The surface this binder covers is a stretch of beta strands, with a little helix and loop at its edges, on a heme NO-binding domain-containing protein from Jannaschia. The binder is a 121-residue nanobody, numbered sequentially rather than by an antibody scheme.

The target sequence: MHGMICKSLEGYVISAHGKDVWAAIARDAEVGIDGFEAMQSYPNEVFAAAQTAAAKRLGRDRLQLMEDIGIWICTHPPLQPVRRLFRFIGTSFRDLVLSLDEVEARARMAVPELELPIFHLCQVDDVEFEVQCTWPIPGASGLLTGILRTLADEYGALAMIEIDATQKVSAGWVEIVSIQLFDEDFQAPQAFSLGGAA

The starting nanobody: QVQLQESGGGLVQPGGSLRLSCAASGRVSSNAGISWFRQAPGKEREFVATAFPPGFPDFYADSVQGRFTVSRDNAKNTVYLQMNSLKPEDTAVYYCAIEYETDDDGYYDYWGQGTQVTVSS

Co-folded model of the target and the binder:
Amino acid sequence: MHGMICKSLEGYVISAHGKDVWAAIARDAEVGIDGFEAMQSYPNEVFAAAQTAAAKRLGRDRLQLMEDIGIWICTHPPLQPVRRLFRFIGTSFRDLVLSLDEVEARARMAVPELELPIFHLCQVDDVEFEVQCTWPIPGASGLLTGILRTLADEYGALAMIEIDATQKVSAGWVEIVSIQLFDEDFQAPQAFSLGGAA
Amino acid sequence: QVQLQESGGGLVQPGGSLRLSCAASGRVSSNAGISWFRQAPGKEREFVATAFPPGFPDFYADSVQGRFTVSRDNAKNTVYLQMNSLKPEDTAVYYCAIEYETDDDGYYDYWGQGTQVTVSS
């Protein structure tokens, strides 16, 4: 696991809960480190242990924790190479969704050792999409959900995003996220409704 | 409630083929993968393959890659495991399984009864 991913977990916890909470999580995880370094690689087990310890101490399940990290990556001022990969093309949230299966390849061009989840996009119909997330560890669906919800808000789009499956397979984990797009120019109901003949 | 029923097991010679079926009844998430596992006598249950809905890649254990193929018939709510080039080490009870809760740590909530596959000369 690349240190930038590990640092995102640490950074979220420190930012939201403070250094003392992070230090306790590092001790609970028994990983022998007090902090991650962005330019190092760590065994997947080290990140998974930290993820599990954080979820337990914060009283959140793994998917909730990973969603919070996804939100944190998108909303914090320090420039994150991962975040830029989601803001690359188009003028709409739809364009971003349609580009999701290119994200891992673009991430590896920017940071060759970066181990982002692989996304496979399936368009079910004009407004419904499904994303298969593949990663050596669990939580990719939570991470993607947090990123997508944050970016939908930035584009002014209304979307329903749900996690449909989280399954362990021999090579790692496969997780499914469904995305339903509503009108991107959502407006509050008012007298303009078709009953506006009044 | 989901109920799973495997069929198609039997005795086959090395190098032969078999096709297993897993019929699911009840409410199944349209997006969840249906997985095959196997358990040989005295061994732990091991992952074999997962069939996802059309448009997504399926997944295989290394030991069966290239020999086994999964497919899914959504209209019949049925998953198939085509087993080719069978070896004696493929002898096991084969189970299908499905995940029910998405916040579980990959735990499979529903399992079939199993179907015996025996590869012997």
């Amino acid at each position: 696991m690349h240190g930038m991913i590990c640092k995102s977990l640490e950074g979220y916890v420190i930012s939201a809960h403070g250094k003392d909470v992070w230090a306790a999580i590092a001790r609970d995880a028994e990983v022998g480190i007090d902090g991650f370094e962005a330019m190092q690689s760590y065994p997947n087990e080290v990140f998974a242990a930290a993820q599990t310890a954080a979820a337990k101490r914060l009283g959140r399940d793994r998917l909730q924790l990973m969603e919070d990290i996804g939100i944190w990556i998108c909303t914090h001022p320090p420039l994150q190479p991962v975040r830029r990969l989601f803001r690359f093309i188009g003028t709409s949230f739809r364009d971003l969704v349609l580009s999701l299966d290119e994200v891992e390849a673009r991430a590896r061009m920017a940071v060759p050792e970066l181990e982002l989840p692989i996304f496979h996009l399936c368009q079910v119909d004009d407004v419904e999409f499904e994303v298969q997330c593949t990663w050596p560890i669990p939580g990719a669906s939570g991470l993607l959900t947090g990123i997508l919800r944050t970016l939908a808000d930035e584009y002014g789009a209304l979307a329903m995003i749900e996690i449909d499956a989280t399954q362990k397979v021999s090579a790692g984990w496969v997780e499914i996220v469904s995305i339903q797009l509503f009108d991107e120019d959502f407006q509050a109901p008012q007298a303009f409704s078709l009953g506006g003949a009044a | 409630q989901v109920q799973l029923q495997e069929s198609g097991g039997g005795l086959v010679q090395p190098g032969g083929s078999l096709r297993l079926s897993c019929a699911a009844s009840g409410r199944v998430s349209s997006n969840a993968g249906i997985s095959w596992f196997r358990q040989a006598p005295g061994k732990e249950r091991e992952f074999v393959a997962t069939a996802f809905p059309p448009g997504f890649p399926d997944f295989y254990a290394d030991s069966v890659q290239g020999r086994f193929t999964v497919s899914r018939d959504n209209a019949k709510n049925t998953v198939y495991l085509q087993m080719n080039s069978l070896k004696p080490e493929d002898t096991a009870v084969y189970y299908c399984a499905i995940e029910y809760e998405t916040d579980d740590d990959g735990y499979y909530d529903y399992w079939g009864q199993g179907t015996q596959v025996t590869v012997s000369s």

Every structure here is predicted, and every effect on binding is a computed judgement of the modelled interface, not a measurement. Each round mutates the best design so far, the baseline, and is compared with it. The first baseline is the starting nanobody, which has no reliable predicted position on the target.

## Round 1: F59Q

Might the F59Q variant be expected to bind the target more poorly?

Yes, poorer binding is expected. The mutation trades an aromatic ring in CDR2 for a polar amide. Neither version docks convincingly, so contacts cannot explain the result, and the baseline stays.

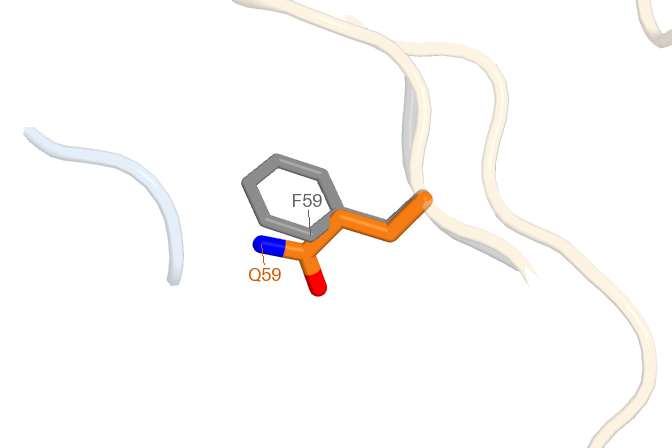
F59Q, with the old binder laid onto the new pose, the old side chain gray and the new orange; target residues, blue in these close-ups, are too distant to appear. Throughout, dashed lines are the polar contacts of just the one model drawn; the text goes by what most predictions agree on, which may be fewer bonds.

## Round 2: F52I

What does F52I do to the strength of the complex?

It is predicted to weaken it, so F52 stays. Isoleucine keeps this CDR2 position greasy but replaces a flat ring with a smaller, branched group. The pose remains too uncertain to say which difference matters.

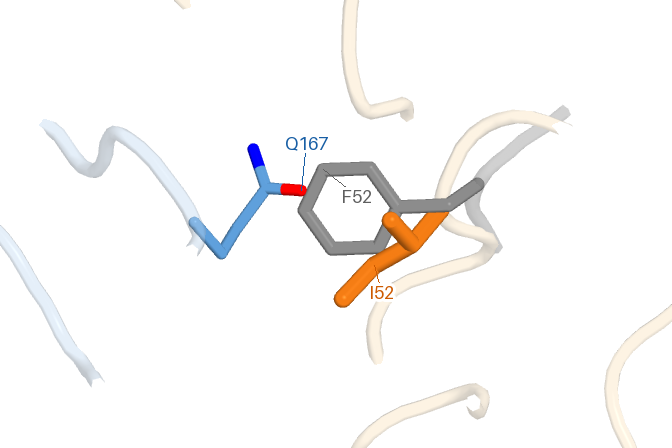
F52I near target Q167, with the old binder laid onto the new pose.

## Round 3: N31Y

If we make N31Y, do we lose affinity?

Yes, predicted affinity falls, and the mutation is dropped. Tyrosine brings a bulky, uncharged ring to CDR1, but the nanobody still finds no dependable placement.

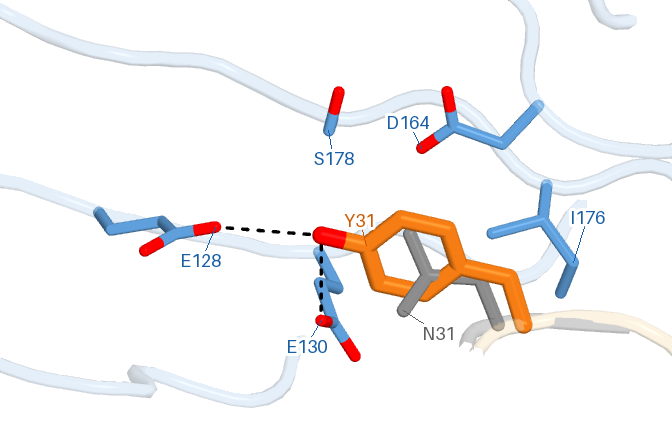
N31Y with target E128, E130, D164, I176 and S178.

## Round 4: F52W/D105R

In the computational model, does F52W/D105R tighten or loosen the complex?

It loosens it, and neither mutation is kept. One enlarges a CDR2 ring and the other reverses a CDR3 charge. They arrive together and without a trustworthy pose, so neither can take the blame alone.

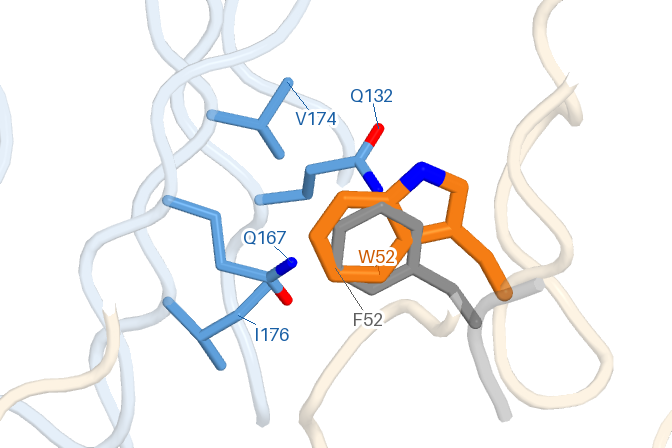
F52W with target Q132, Q167, V174 and I176.

## Round 5: F56Q

What is the call on F56Q: keep, cut, or indifferent?

Cut; predicted binding worsens. Another CDR2 phenylalanine becomes polar. Losing hydrophobic surface may be the cost, though no reliable contacts support that guess.

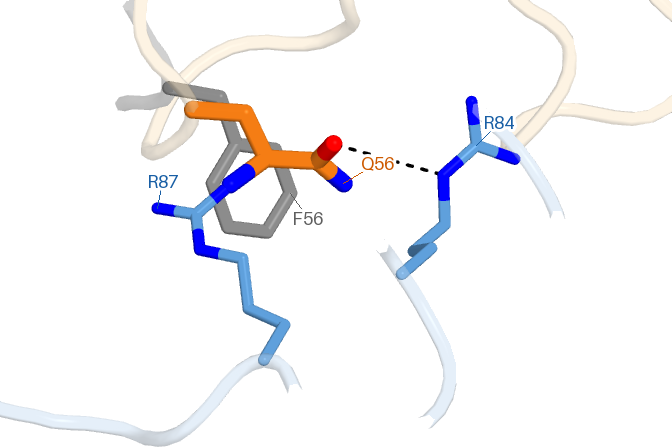
F56Q near target R84 and R87, with the old binder laid onto the new pose.

## Round 6: G55R

Does G55R strengthen or weaken the complex with the target?

It weakens the modelled complex, so G55 remains. Arginine adds bulk and positive charge to CDR2 and restricts a backbone that glycine leaves flexible. With docking still unresolved, the cause is unclear.

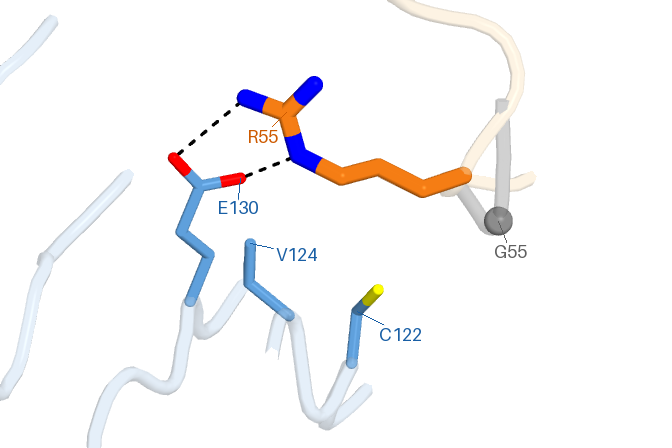
G55R with target C122, V124 and E130.

## Round 7: F52L

Might the F52L variant be expected to bind more poorly?

Yes, it should bind less well, and the baseline holds. Like isoleucine, leucine is hydrophobic but has no ring. The two results suggest that greasiness alone is not enough at position 52, although neither comes with a dependable pose.

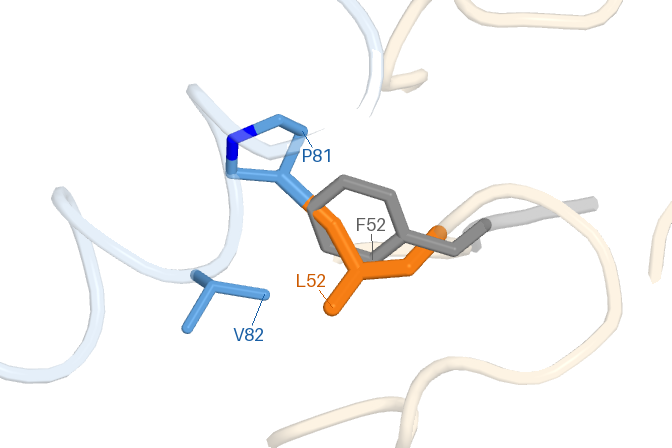
F52L near target P81 and V82, with the old binder laid onto the new pose.

## Round 8: G33V

What does G33V do to the strength of the complex?

It weakens it in the prediction and is discarded. Valine puts a branched side chain where CDR1 had none. It could crowd its neighbours or strain the loop, but the placement is too doubtful to tell.

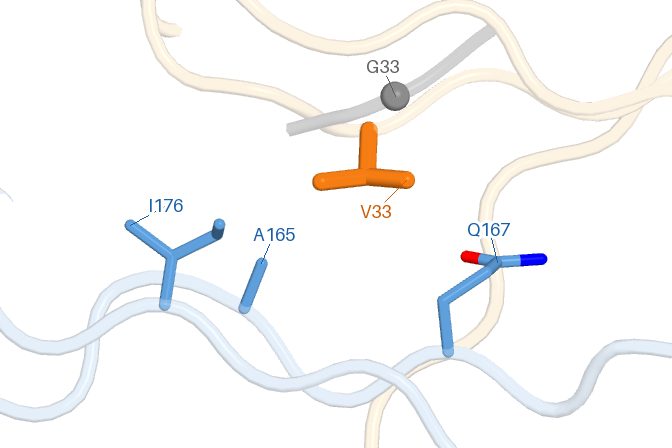
G33V with target A165, Q167 and I176.

## Round 9: D104L

If we make D104L, do we lose affinity?

Yes, computed affinity drops, so D104 stays. Swapping this CDR3 acid for a hydrophobic residue leaves the nanobody unsettled, with no firm contacts to account for the loss.

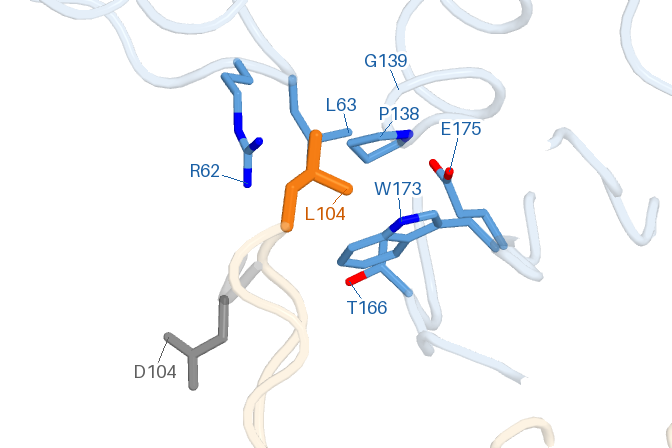
D104L near target R62, L63, P138, G139, T166, W173 and E175, with the old binder laid onto the new pose.

## Round 10: N31K

In the computational model, does N31K tighten or loosen the complex?

It tightens it greatly, and this variant becomes the baseline. With N31 there is no credible pose; with K31 the nanobody settles onto the strands. The lysine forms salt bridges with target E128 and D164 and lies against E130 and D164.

A long, positively charged side chain suits this cluster of acids and probably anchors CDR1. That reading also fits the predicted loss with tyrosine, which offers size without charge.

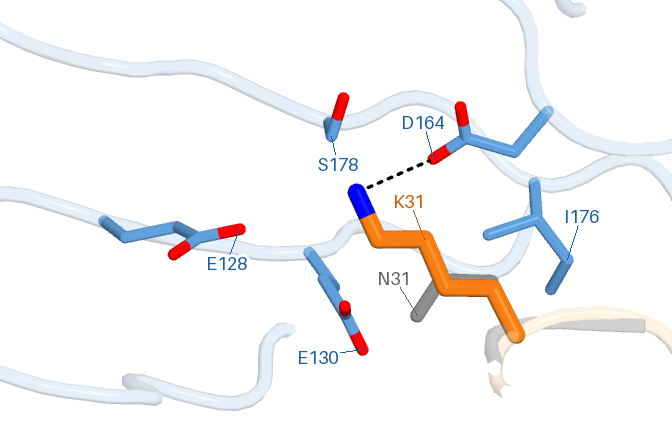
N31K with target E128, E130, D164, I176 and S178.

## Round 11: P54R/F56L

What is the call on P54R/F56L: keep, cut, or indifferent?

Keep; predicted binding improves, and both CDR2 mutations join the baseline. P54 has no consistent contact with the target, whereas R54 forms a salt bridge with E130. F56 rests against target H120, C122, E130, V131 and Q132, while the smaller L56 touches only C122 and Q132 in this model.

A second positive charge at the acidic cluster is a plausible benefit, and leucine may leave it room near E130 while staying hydrophobic, unlike the earlier glutamine. Neither mutation is tested alone, so the credit belongs to the pair.

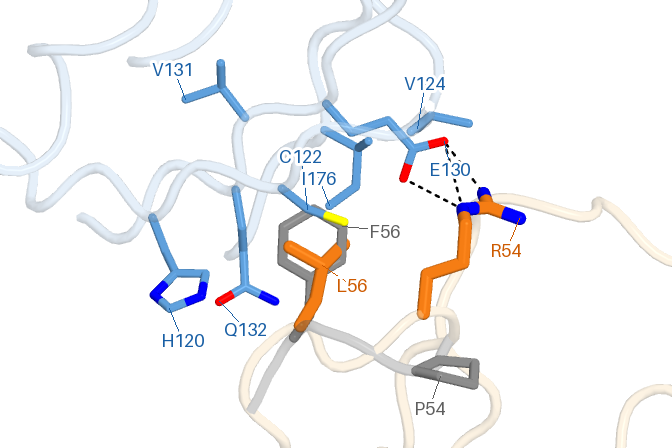
P54R/F56L with target H120, C122, V124, E130, V131, Q132 and I176.

## Round 12: E101S

Does E101S strengthen or weaken the complex?

It does neither; predicted binding is about the same, and E101 stays. This CDR3 residue hydrogen-bonds to target T166 backbone to backbone, and serine keeps that bond, which may be why the swap matters so little. Binder K31 also gains a salt bridge with target E130, without a clear benefit.

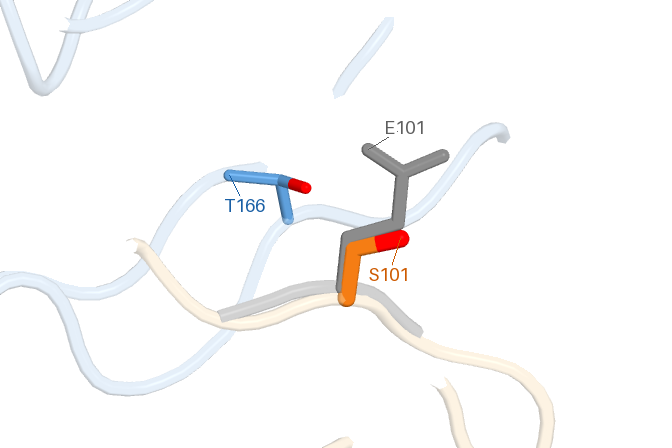
E101S with target T166.

## Round 13: Y100N

Might the Y100N variant be expected to bind more poorly?

Yes, weaker binding is expected, so Y100 is retained. In CDR3, the tyrosine lies against target A165 and Q167, whereas asparagine makes no lasting contact, and the pose shifts.

Binder K31 loses its salt bridge with E128, the G33 backbone loses its hydrogen bond to Q167, and L56 leaves Q132. R54 gains a salt bridge with E128 and packing against V124 and E130, apparently too little to compensate. The ring seems to brace the wider interface.

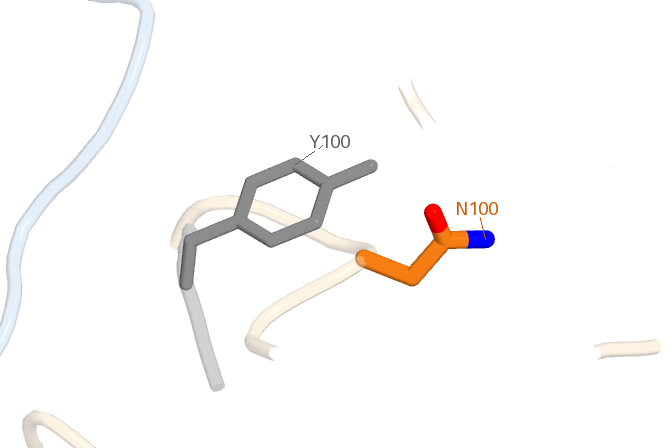
Y100N, with the old binder laid onto the new pose and no target residue near enough to draw.

## Round 14: E101R

What does E101R do to the strength of the complex?

Nothing notable in the prediction, so the baseline is unchanged. Arginine preserves the backbone hydrogen bond with target T166. Negative, neutral and positive residues all fare alike here, suggesting that position 101 works through its main chain.

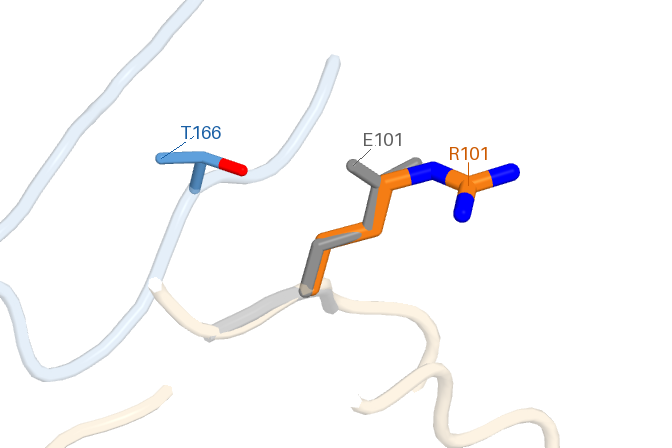
E101R with target T166.

## Round 15: D103G

If we make D103G, do we lose affinity?

No, we are predicted to gain it, and the mutation is kept. In CDR3, D103 packs against target I163 and hydrogen-bonds to its backbone. G103 gives up that packing and bonds to I163 backbone to backbone instead.

Glycine's flexibility may let the loop lie along the target strand. Removing a negative charge near the target's acids could also help.

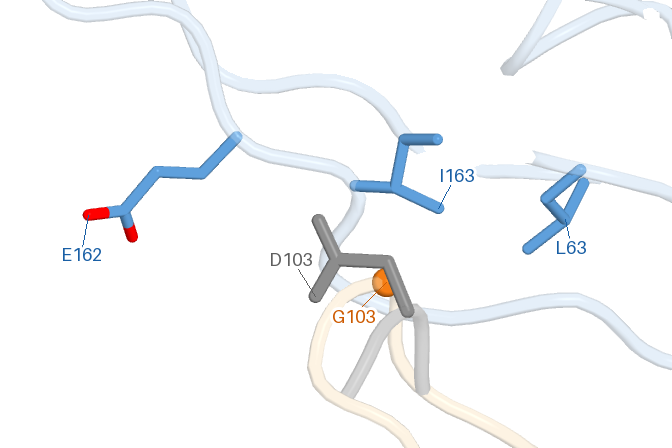
D103G with target L63, E162 and I163.

## What this target wants

The best design carries N31K/P54R/F56L/D103G. It is predicted to bind far better than the start, with moderate confidence in its interface.

Its sequence: QVQLQESGGGLVQPGGSLRLSCAASGRVSSKAGISWFRQAPGKEREFVATAFPRGLPDFYADSVQGRFTVSRDNAKNTVYLQMNSLKPEDTAVYYCAIEYETGDDGYYDYWGQGTQVTVSS

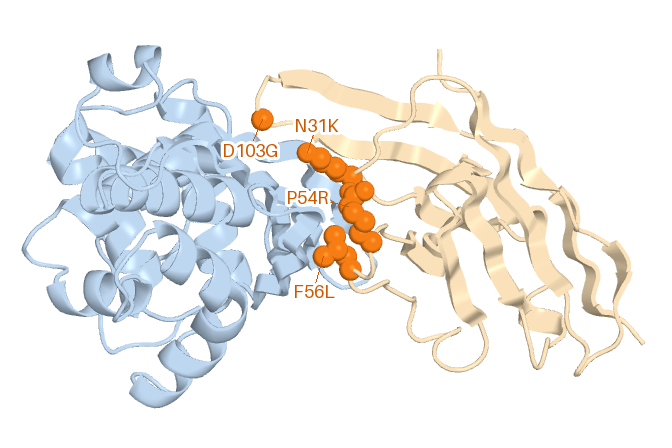
The whole final complex, with the target pale blue, the binder pale orange and the side chains that differ from the start as orange spheres.

The predictions favor positive charge facing the target's acidic cluster: above all binder K31 at E128 and D164, with R54 at E130, a residue tested only alongside L56. Charge needs the right placement, since arginine at 55 fares worse in the starting design.

They also favor hydrophobic packing across the strands. Binder F52 covers target V174 and I176, F59 covers Q132, T134, V169 and V174, and Y100 lies on A165 and Q167. L56 and P57 sit around H120 and Q132, with L56 also reaching C122, while framework F47 meets V169 and S170.

Backbone hydrogen bonds complete the modelled interface, from binder G33 and E99 to target Q167, P57 to Q132, E101 to T166 and G103 to I163. Position 101 tolerates varied side chains, while 103 does better as glycine than as aspartate. Binder D105 remains near the like-charged target D61, and its replacement is never tested alone.

The predictions argue against asparagine at 100 and, less firmly because those poses are unresolved, against glutamine at 56 or 59, isoleucine or leucine at 52, tyrosine at 31, valine at 33 and leucine at 104.